Designing a nanobody against an alpha-1,2-fucosyltransferase

The site on this Lactococcus lactis subsp. cremoris alpha-1,2-fucosyltransferase places aromatic and aliphatic side chains, mostly on helices, beside charged arginines. A binder has to cover the nonpolar surface without stranding polar groups away from water. All binding effects described here, like the structures, are computed by a prediction model rather than measured.

Target: MQAELQATFSPREGLLEQNKEFYRKIQESQSICITIRRGDYLSTENRQSFFQCDESYFIKGIEILKSKIGNPVFFFFCDDLEYAKQFAEDVMTEEDNFMVEKEGNPVWEKLRLMSACKHYIIANSTFSWWCQFLSANPQKIVVGPKNWYPKDSINKNNALVQSDWIQL

Starting nanobody: QVQLQESGGGLVQAGGSLRLSCKASGISINYAIMTWYRQAPGKERELVALISDIGKARTVDSVKGRFTISRDNVQNTVYLEMNNLKPEDTAVYYCNAYDLDTEEQYWGQGTQVTVSS

Backbone model:
């Protein structure tokens, strides 16, 4: 089904072989997309004043969604996969179900995988915002930051943070 | 050089219809997330509709059922069909392209839509 529609609109097309099992699990489960951004935040001395999605944010989001969604499976996406693997191992128990994305996914493959999930714990990035917006799940639950930008930022966060999100 | 050229704006009476076009050059819309934004005077720019590289389309709730985003890959053009227009839809409408290869964003110059009561 998806491949026939995508062949019309995207010549890059097919799901990468490395992601067949990952994608199938996303579709078959109560999938929760967790997006963690590390690279841009680590490059400035002021990154703590701009960072709204720290480890406490993700831990709280995970616990809240575990309480609201039966049999959830957490799918980790990150620009630093070694960090994501360690974080997932640190916060997930043996009773939790999770998978971490494989290395080498180009941006269009990440878009396909992330936008296919049913629920979201997003980073404060435009790409992760679009991925949750593209999800058509009518029962979608989104955890997002209460403030998209630091208080003193020249950018405003009124239009990005949605009132129906769980805002942390 | 990437360029986005919006067209199709204008003055219309409430209840009327308009079709906005965004013709892209220097980028293929097959490899981009294409988005329509709007900005009313004195307000922040807000997302209206988005269509992915594979044709997955969504609109915000305030225009759901009235606005439809679509694309023509042959013409390398994205459209916003706007029906049952209301005065609160008055804004400058901007096309945005997010290139999935380079992760760069590009903006058009905007087209004015004015809905009179």
């Amino acid at each position: 089904m998806q491949a026939e529609l995508q062949a019309t609109f995207s010549p890059r097309e097919g799901l990468l072989e490395q992601n067949k099992e990952f994608y199938r699990k996303i579709q078959e489960s109560q999938s929760i997309c967790i997006t963690i951004r590390r690279g841009d935040y680590l490059s400035t001395e002021n990154r703590q004043s701009f960072f709204q999605c720290d480890e406490s944010y993700f831990i709280k989001g995970i616990e809240i969604l575990k309480s609201k969604i039966g049999n959830p499976v957490f799918f980790f996406f990150c620009d630093d996969l070694e960090y994501a693997k360690q974080f997932a191992e640190d916060v997930m128990t043996e009773e939790d179900n999770f998978m971490v994305e494989k290395e080498g996914n180009p941006v269009w493959e990440k878009l396909r995988l992330m936008s296919a999930c049913k629920h979201y714990i997003i980073a404060n990035s435009t790409f992760s915002w679009w991925c949750q917006f593209l999800s058509a799940n009518p029962q979608k639950i989104v955890v997002g930051p209460k403030n998209w930008y630091p208080k003193d930022s020249i950018n405003k966060n009124n239009a990005l943070v949605q009132s129906d999100w769980i805002q942390l | 050089q990437v360029q986005l050229q919006e067209s199709g704006g204008g003055l219309v009476q409430a209840g009327g219809s308009l079709r906005l076009s965004c013709k892209a050059s220097g980028i293929s819309i097959n490899y981009a997330i294409m988005t329509w934004y709007r900005q009313a005077p004195g307000k922040e720019r807000e997302l209206v509709a988005l269509i992915s590289d594979i044709g997955k389309a969504r609109t915000v709730d305030s225009v759901k059922g009235r606005f439809t985003i679509s694309r023509d890959n042959v013409q390398n053009t994205v459209y916003l069909e706007m029906n049952n227009l209301k005065p609160e839809d008055t804004a400058v409408y901007y096309c945005n392209a997010y290139d999935l290869d380079t992760e760069e964003q590009y903006w058009g110059q905007g087209t004015q839509v004015t809905v009179s009561s």

Numbering is sequential along each chain, not by an antibody scheme. Every mutation is in the binder and is made on the running best, initially the starting nanobody.

We begin with isoleucine 54 to threonine, at a CDR2 position without steady target contact. This is predicted to weaken binding. The variant has no reliable pose, and the contacts do not explain why.

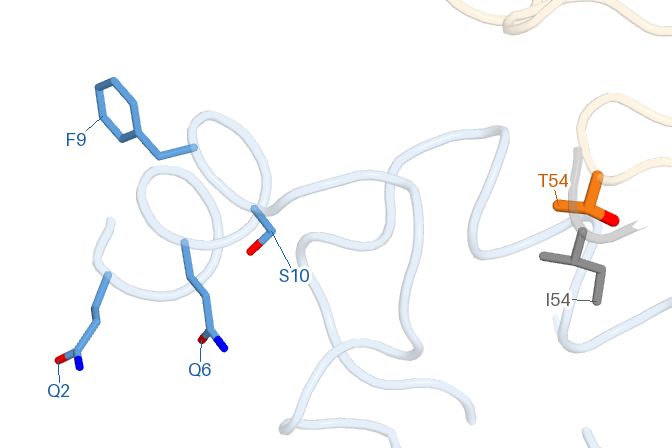
Isoleucine 54 to threonine near target Gln6, Phe9 and Ser10, with the old side chain gray, the new one orange and target residues blue. Dashes in these pictures mark polar contacts in a single prediction; the discussion ignores those that don't recur across predictions.

Asparagine 30 to aspartate changes a CDR1 residue that also lacks steady contact. The modelled interface deteriorates. Placement becomes uncertain, with no lost contact to account for it.

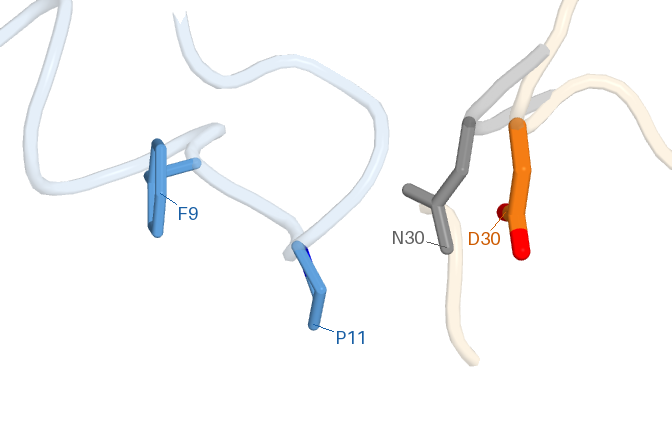
Asparagine 30 to aspartate, with target Phe9 and Pro11.

Leucine 50 to valine shortens a CDR2 side chain lying against target Trp130, Phe133 and Leu134. The mutation is predicted to destabilize the complex. No dependable pose emerges, perhaps because valine cannot reach across this hydrophobic patch.

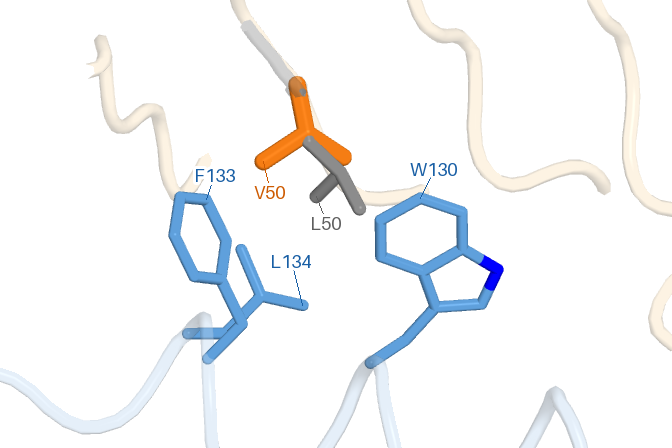
Leucine 50 to valine, with target Trp130, Phe133 and Leu134.

Isoleucine 33 to tryptophan enlarges a CDR1 residue resting on target Leu111 and Trp130. Binding is predicted to weaken greatly. The binder has no clear placement, and the indole ring may be too bulky here.

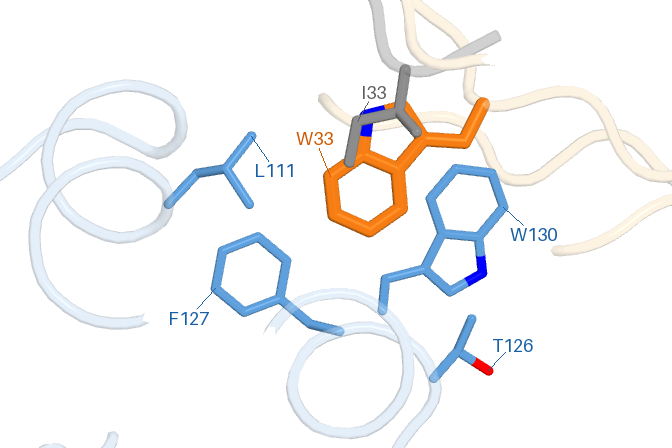
Isoleucine 33 to tryptophan, with target Leu111, Phe127 and Trp130.

In CDR3, leucine 100 to tyrosine replaces a contact with target Trp108 and Leu111. The modelled interface deteriorates sharply. The pose is unresolved, but a rigid ring with a hydroxyl plausibly fits this nonpolar spot poorly.

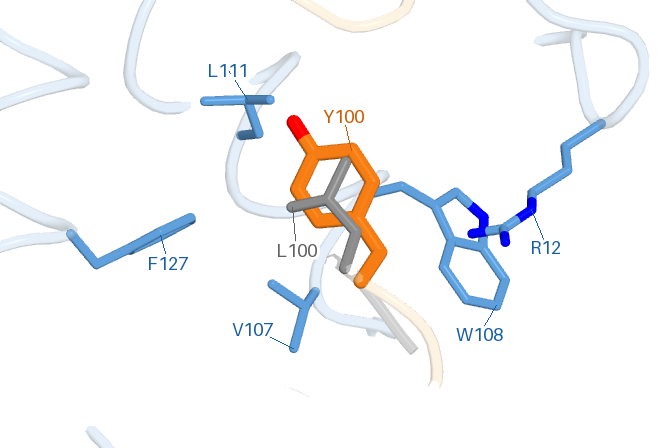
Leucine 100 to tyrosine, overlaid on the earlier pose, with target Trp108 and Leu111.

The next design pairs tyrosine 98 to valine with aspartate 101 to glycine, both in CDR3. The tyrosine lies against target Phe127 and Trp130, and the aspartate forms a salt bridge with target Arg12. The pair is predicted to destabilize the complex severely, leaving no trustworthy pose. Losing the ring, the charge or both could be responsible.

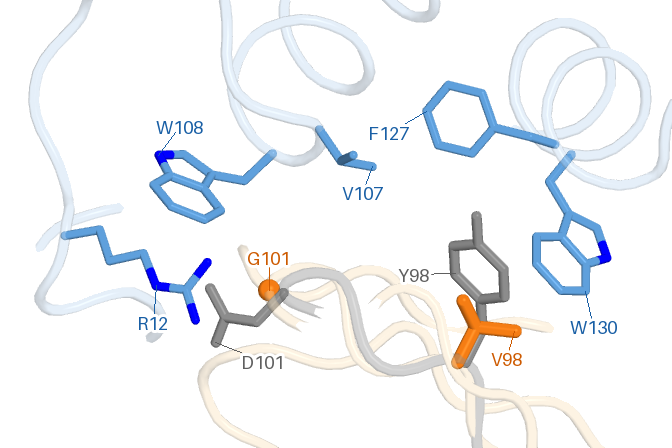
Tyrosine 98 to valine and aspartate 101 to glycine, overlaid on the earlier pose, with target Arg12, Phe127 and Trp130.

Tyrosine 31 to glutamine, in CDR1, comes with threonine 59 to methionine, in CDR2. The tyrosine leans on target Arg12, while the threonine only grazes target Phe133. Predicted binding weakens and the pose becomes uncertain. Losing a ring beside the arginine may matter, though the mutations cannot be separated.

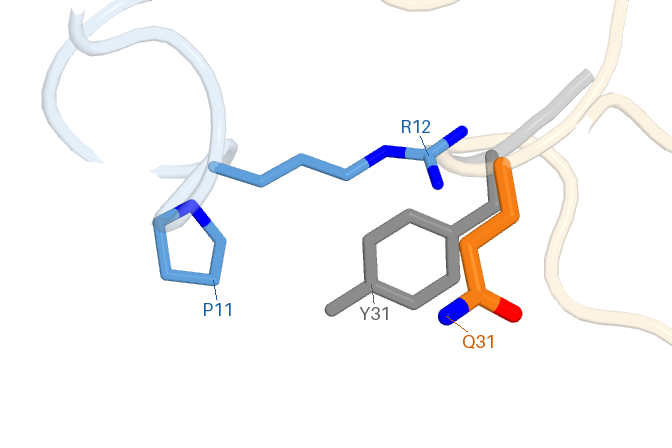
Tyrosine 31 to glutamine, with target Pro11 and Arg12.

Serine 52 to arginine and glutamine 105 to histidine follow together. The CDR2 serine sits against target Leu134, and the CDR3 glutamine brushes target Thr126 and Trp130. The modelled interface deteriorates badly, with no settled pose. A long cation may crowd the leucine, but the histidine could also contribute.

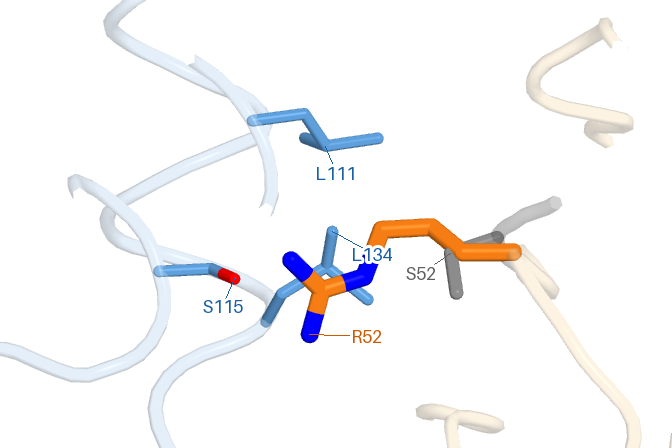
Serine 52 to arginine, overlaid on the earlier pose, with target Leu111, Ser115 and Leu134.

Leucine 50 to asparagine is combined with glutamate 103 to leucine. The old leucine covers target Trp130, Phe133 and Leu134, and the CDR3 glutamate touches target Val107. This is predicted to weaken binding greatly, and no reliable pose results. Burying a short polar amide against hydrophobic residues is a likely cost, although neither mutation is tested alone.

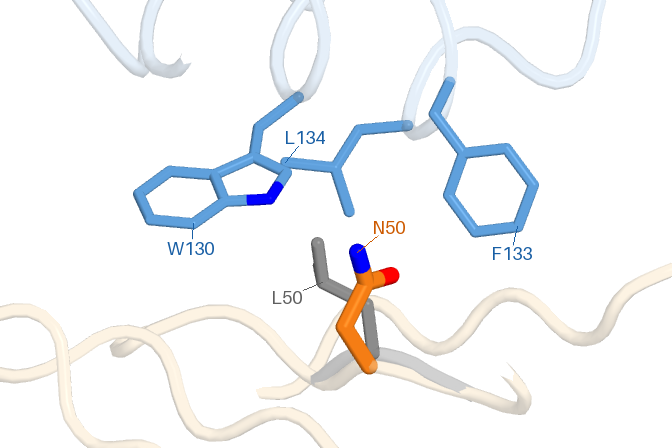
Leucine 50 to asparagine, overlaid on the earlier pose, with target Trp130, Phe133 and Leu134.

Arginine 58 to asparagine alters a CDR2 residue that hydrogen bonds to the backbone of target Phe133 and Ser135 and rests against Phe133 and Leu134. The mutation is predicted to strengthen binding, and this design becomes the running best. Asparagine keeps only the hydrogen bond and packing with Phe133, and binder Ser52 loses contact with Leu134. The contacts alone do not explain the gain, but a compact neutral amide may be cheaper to immobilize and desolvate than arginine.

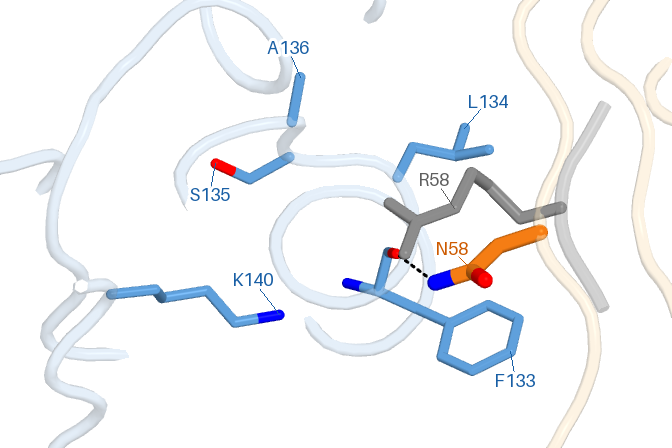
Arginine 58 to asparagine, with target Phe133, Leu134, Ser135 and Ala136.

Next door, alanine 57 to proline changes a residue in faint contact with target Leu134. The complex is predicted to be strongly destabilized. The pose is uncertain, possibly because proline restricts the CDR2 backbone and removes its amide hydrogen.

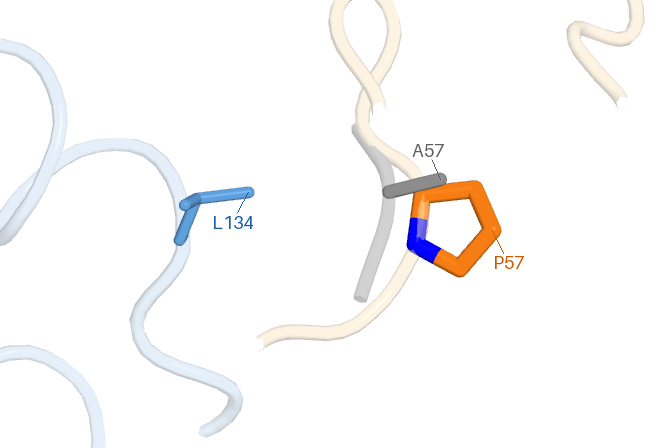
Alanine 57 to proline, overlaid on the earlier pose, with target Leu134.

Now tyrosine 31 to aspartate accompanies isoleucine 54 to tryptophan. The tyrosine contacts target Arg12, and the isoleucine has no steady partner. The modelled interface improves, and both mutations join the running best. Asp31 forms a salt bridge with Arg12, while Trp54 lies against target Leu111 and Arg112. Binder Asp53 gains a salt bridge to Arg112, and binder Lys56 a hydrogen bond to the backbone of target Leu134. Charge pairing and added buried surface may both help.

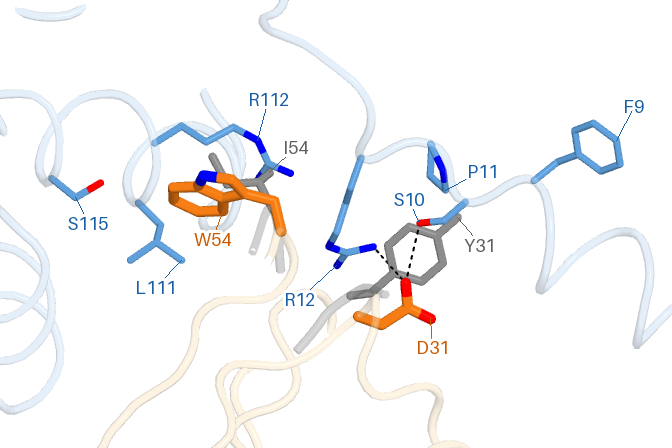
Isoleucine 54 to tryptophan and tyrosine 31 to aspartate, with target Arg12, Leu111 and Arg112.

Tryptophan 54 to threonine then removes the ring resting on target Leu111 and Arg112. Predicted binding weakens sharply, and the binder loses its defined placement. Since Asp31 is still present, the tryptophan appears important in its own right, probably because it reaches surface that smaller residues miss.

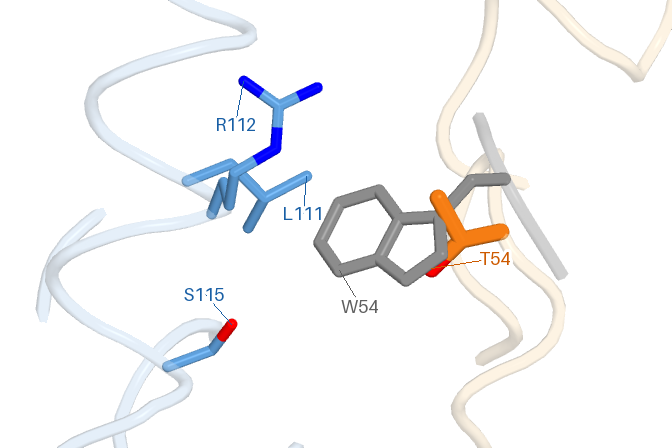
Tryptophan 54 to threonine, with target Leu111, Arg112 and Ser115.

Leucine 50 to methionine revisits the contact with target Trp130, Phe133 and Leu134. It is predicted to stabilize the complex and enters the running best. Methionine touches the same residues. Elsewhere, binder Trp54 leaves target Leu111, and binder Lys56 trades hydrogen bonds to the target backbone for packing against Ser115. A long, flexible, nonpolar chain may fit best here, consistent with the earlier valine and asparagine designs.

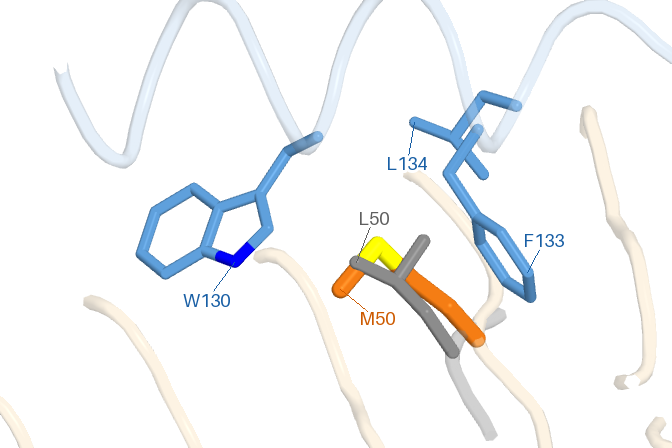
Leucine 50 to methionine, with target Trp130, Phe133 and Leu134.

Aspartate 53 to tyrosine and glycine 55 to leucine both add bulk to CDR2. In the current model, the aspartate only skims target Trp108, Leu111 and Arg112, and the glycine has no steady contact. The modelled interface deteriorates severely, without a dependable pose. Lost charge near Arg112, crowding or a strained turn could each be the cause.

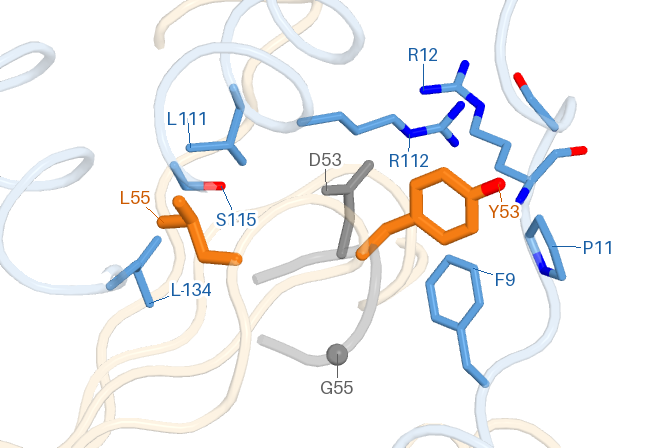
Aspartate 53 to tyrosine and glycine 55 to leucine, overlaid on the earlier pose, with target Arg12, Leu111 and Arg112.

Isoleucine 33 to leucine is paired with glutamine 105 to arginine. The isoleucine touches target Leu111 and Trp130, and the glutamine grazes Trp130. The design is predicted to strengthen binding, so both mutations are kept. Leu33 retains only Trp130, and Arg105 still just brushes it. These contacts neither explain the gain nor assign it to one mutation.

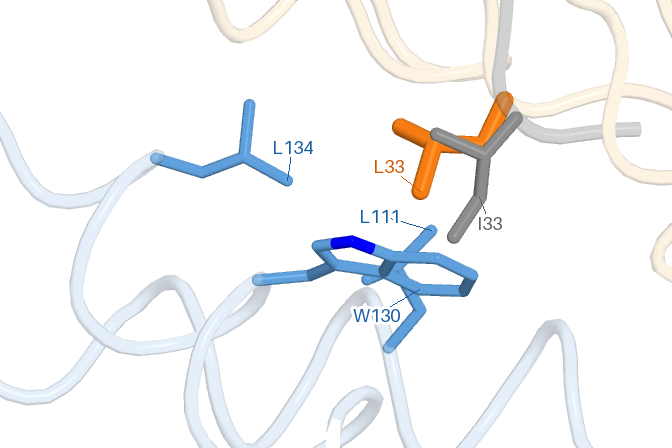
Isoleucine 33 to leucine, with target Leu111, Trp130 and Leu134.

This design is the overall best, carrying Asp31, Leu33, Met50, Trp54, Asn58 and Arg105. Its interface is confidently modelled, and it is predicted to bind far more strongly than the starting nanobody.

Final nanobody: QVQLQESGGGLVQAGGSLRLSCKASGISINDALMTWYRQAPGKERELVAMISDWGKANTVDSVKGRFTISRDNVQNTVYLEMNNLKPEDTAVYYCNAYDLDTEERYWGQGTQVTVSS

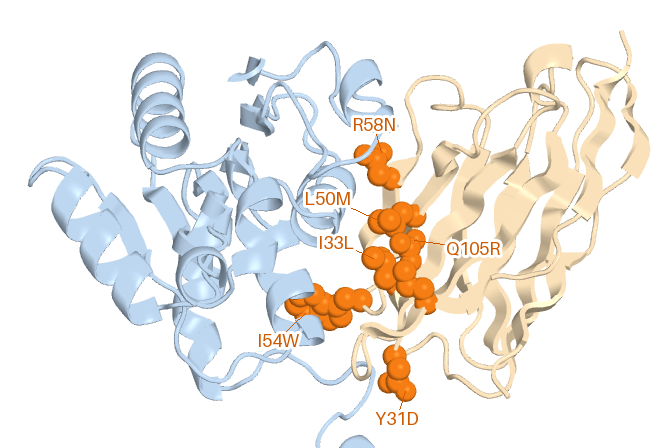
The final complex, with the target pale blue, the binder pale orange and side chains that differ from the start as orange spheres.

The predictions favor a hydrophobic core over target Trp129, Trp130, Phe133 and Leu134. The binder supplies it with a flexible methionine at 50, a medium aliphatic residue at 33, Tyr98, and framework Leu47 and Val60. Binder Leu100 covers target Trp108 and Leu111, with Glu103 against Val107.

At the edges, they favor a large aromatic residue at binder position 54, which in the final model meets target Leu15, Tyr23 and Arg112. They also favor keeping Asp53 to pair with Arg112, and a compact amide at 58 to hydrogen bond with the Phe133 backbone. The case for Asp31 and Arg105 is less certain, since neither is tested alone and neither makes a firm contact in the final model.

The predictions argue against short side chains at 50, threonine at 54, tryptophan at 33, tyrosine at 100, proline at 57 and aspartate at 30. On evidence from paired mutations only, they also discourage adding bulk at 52, 53 and 55, or stripping Tyr98 and Asp101 together.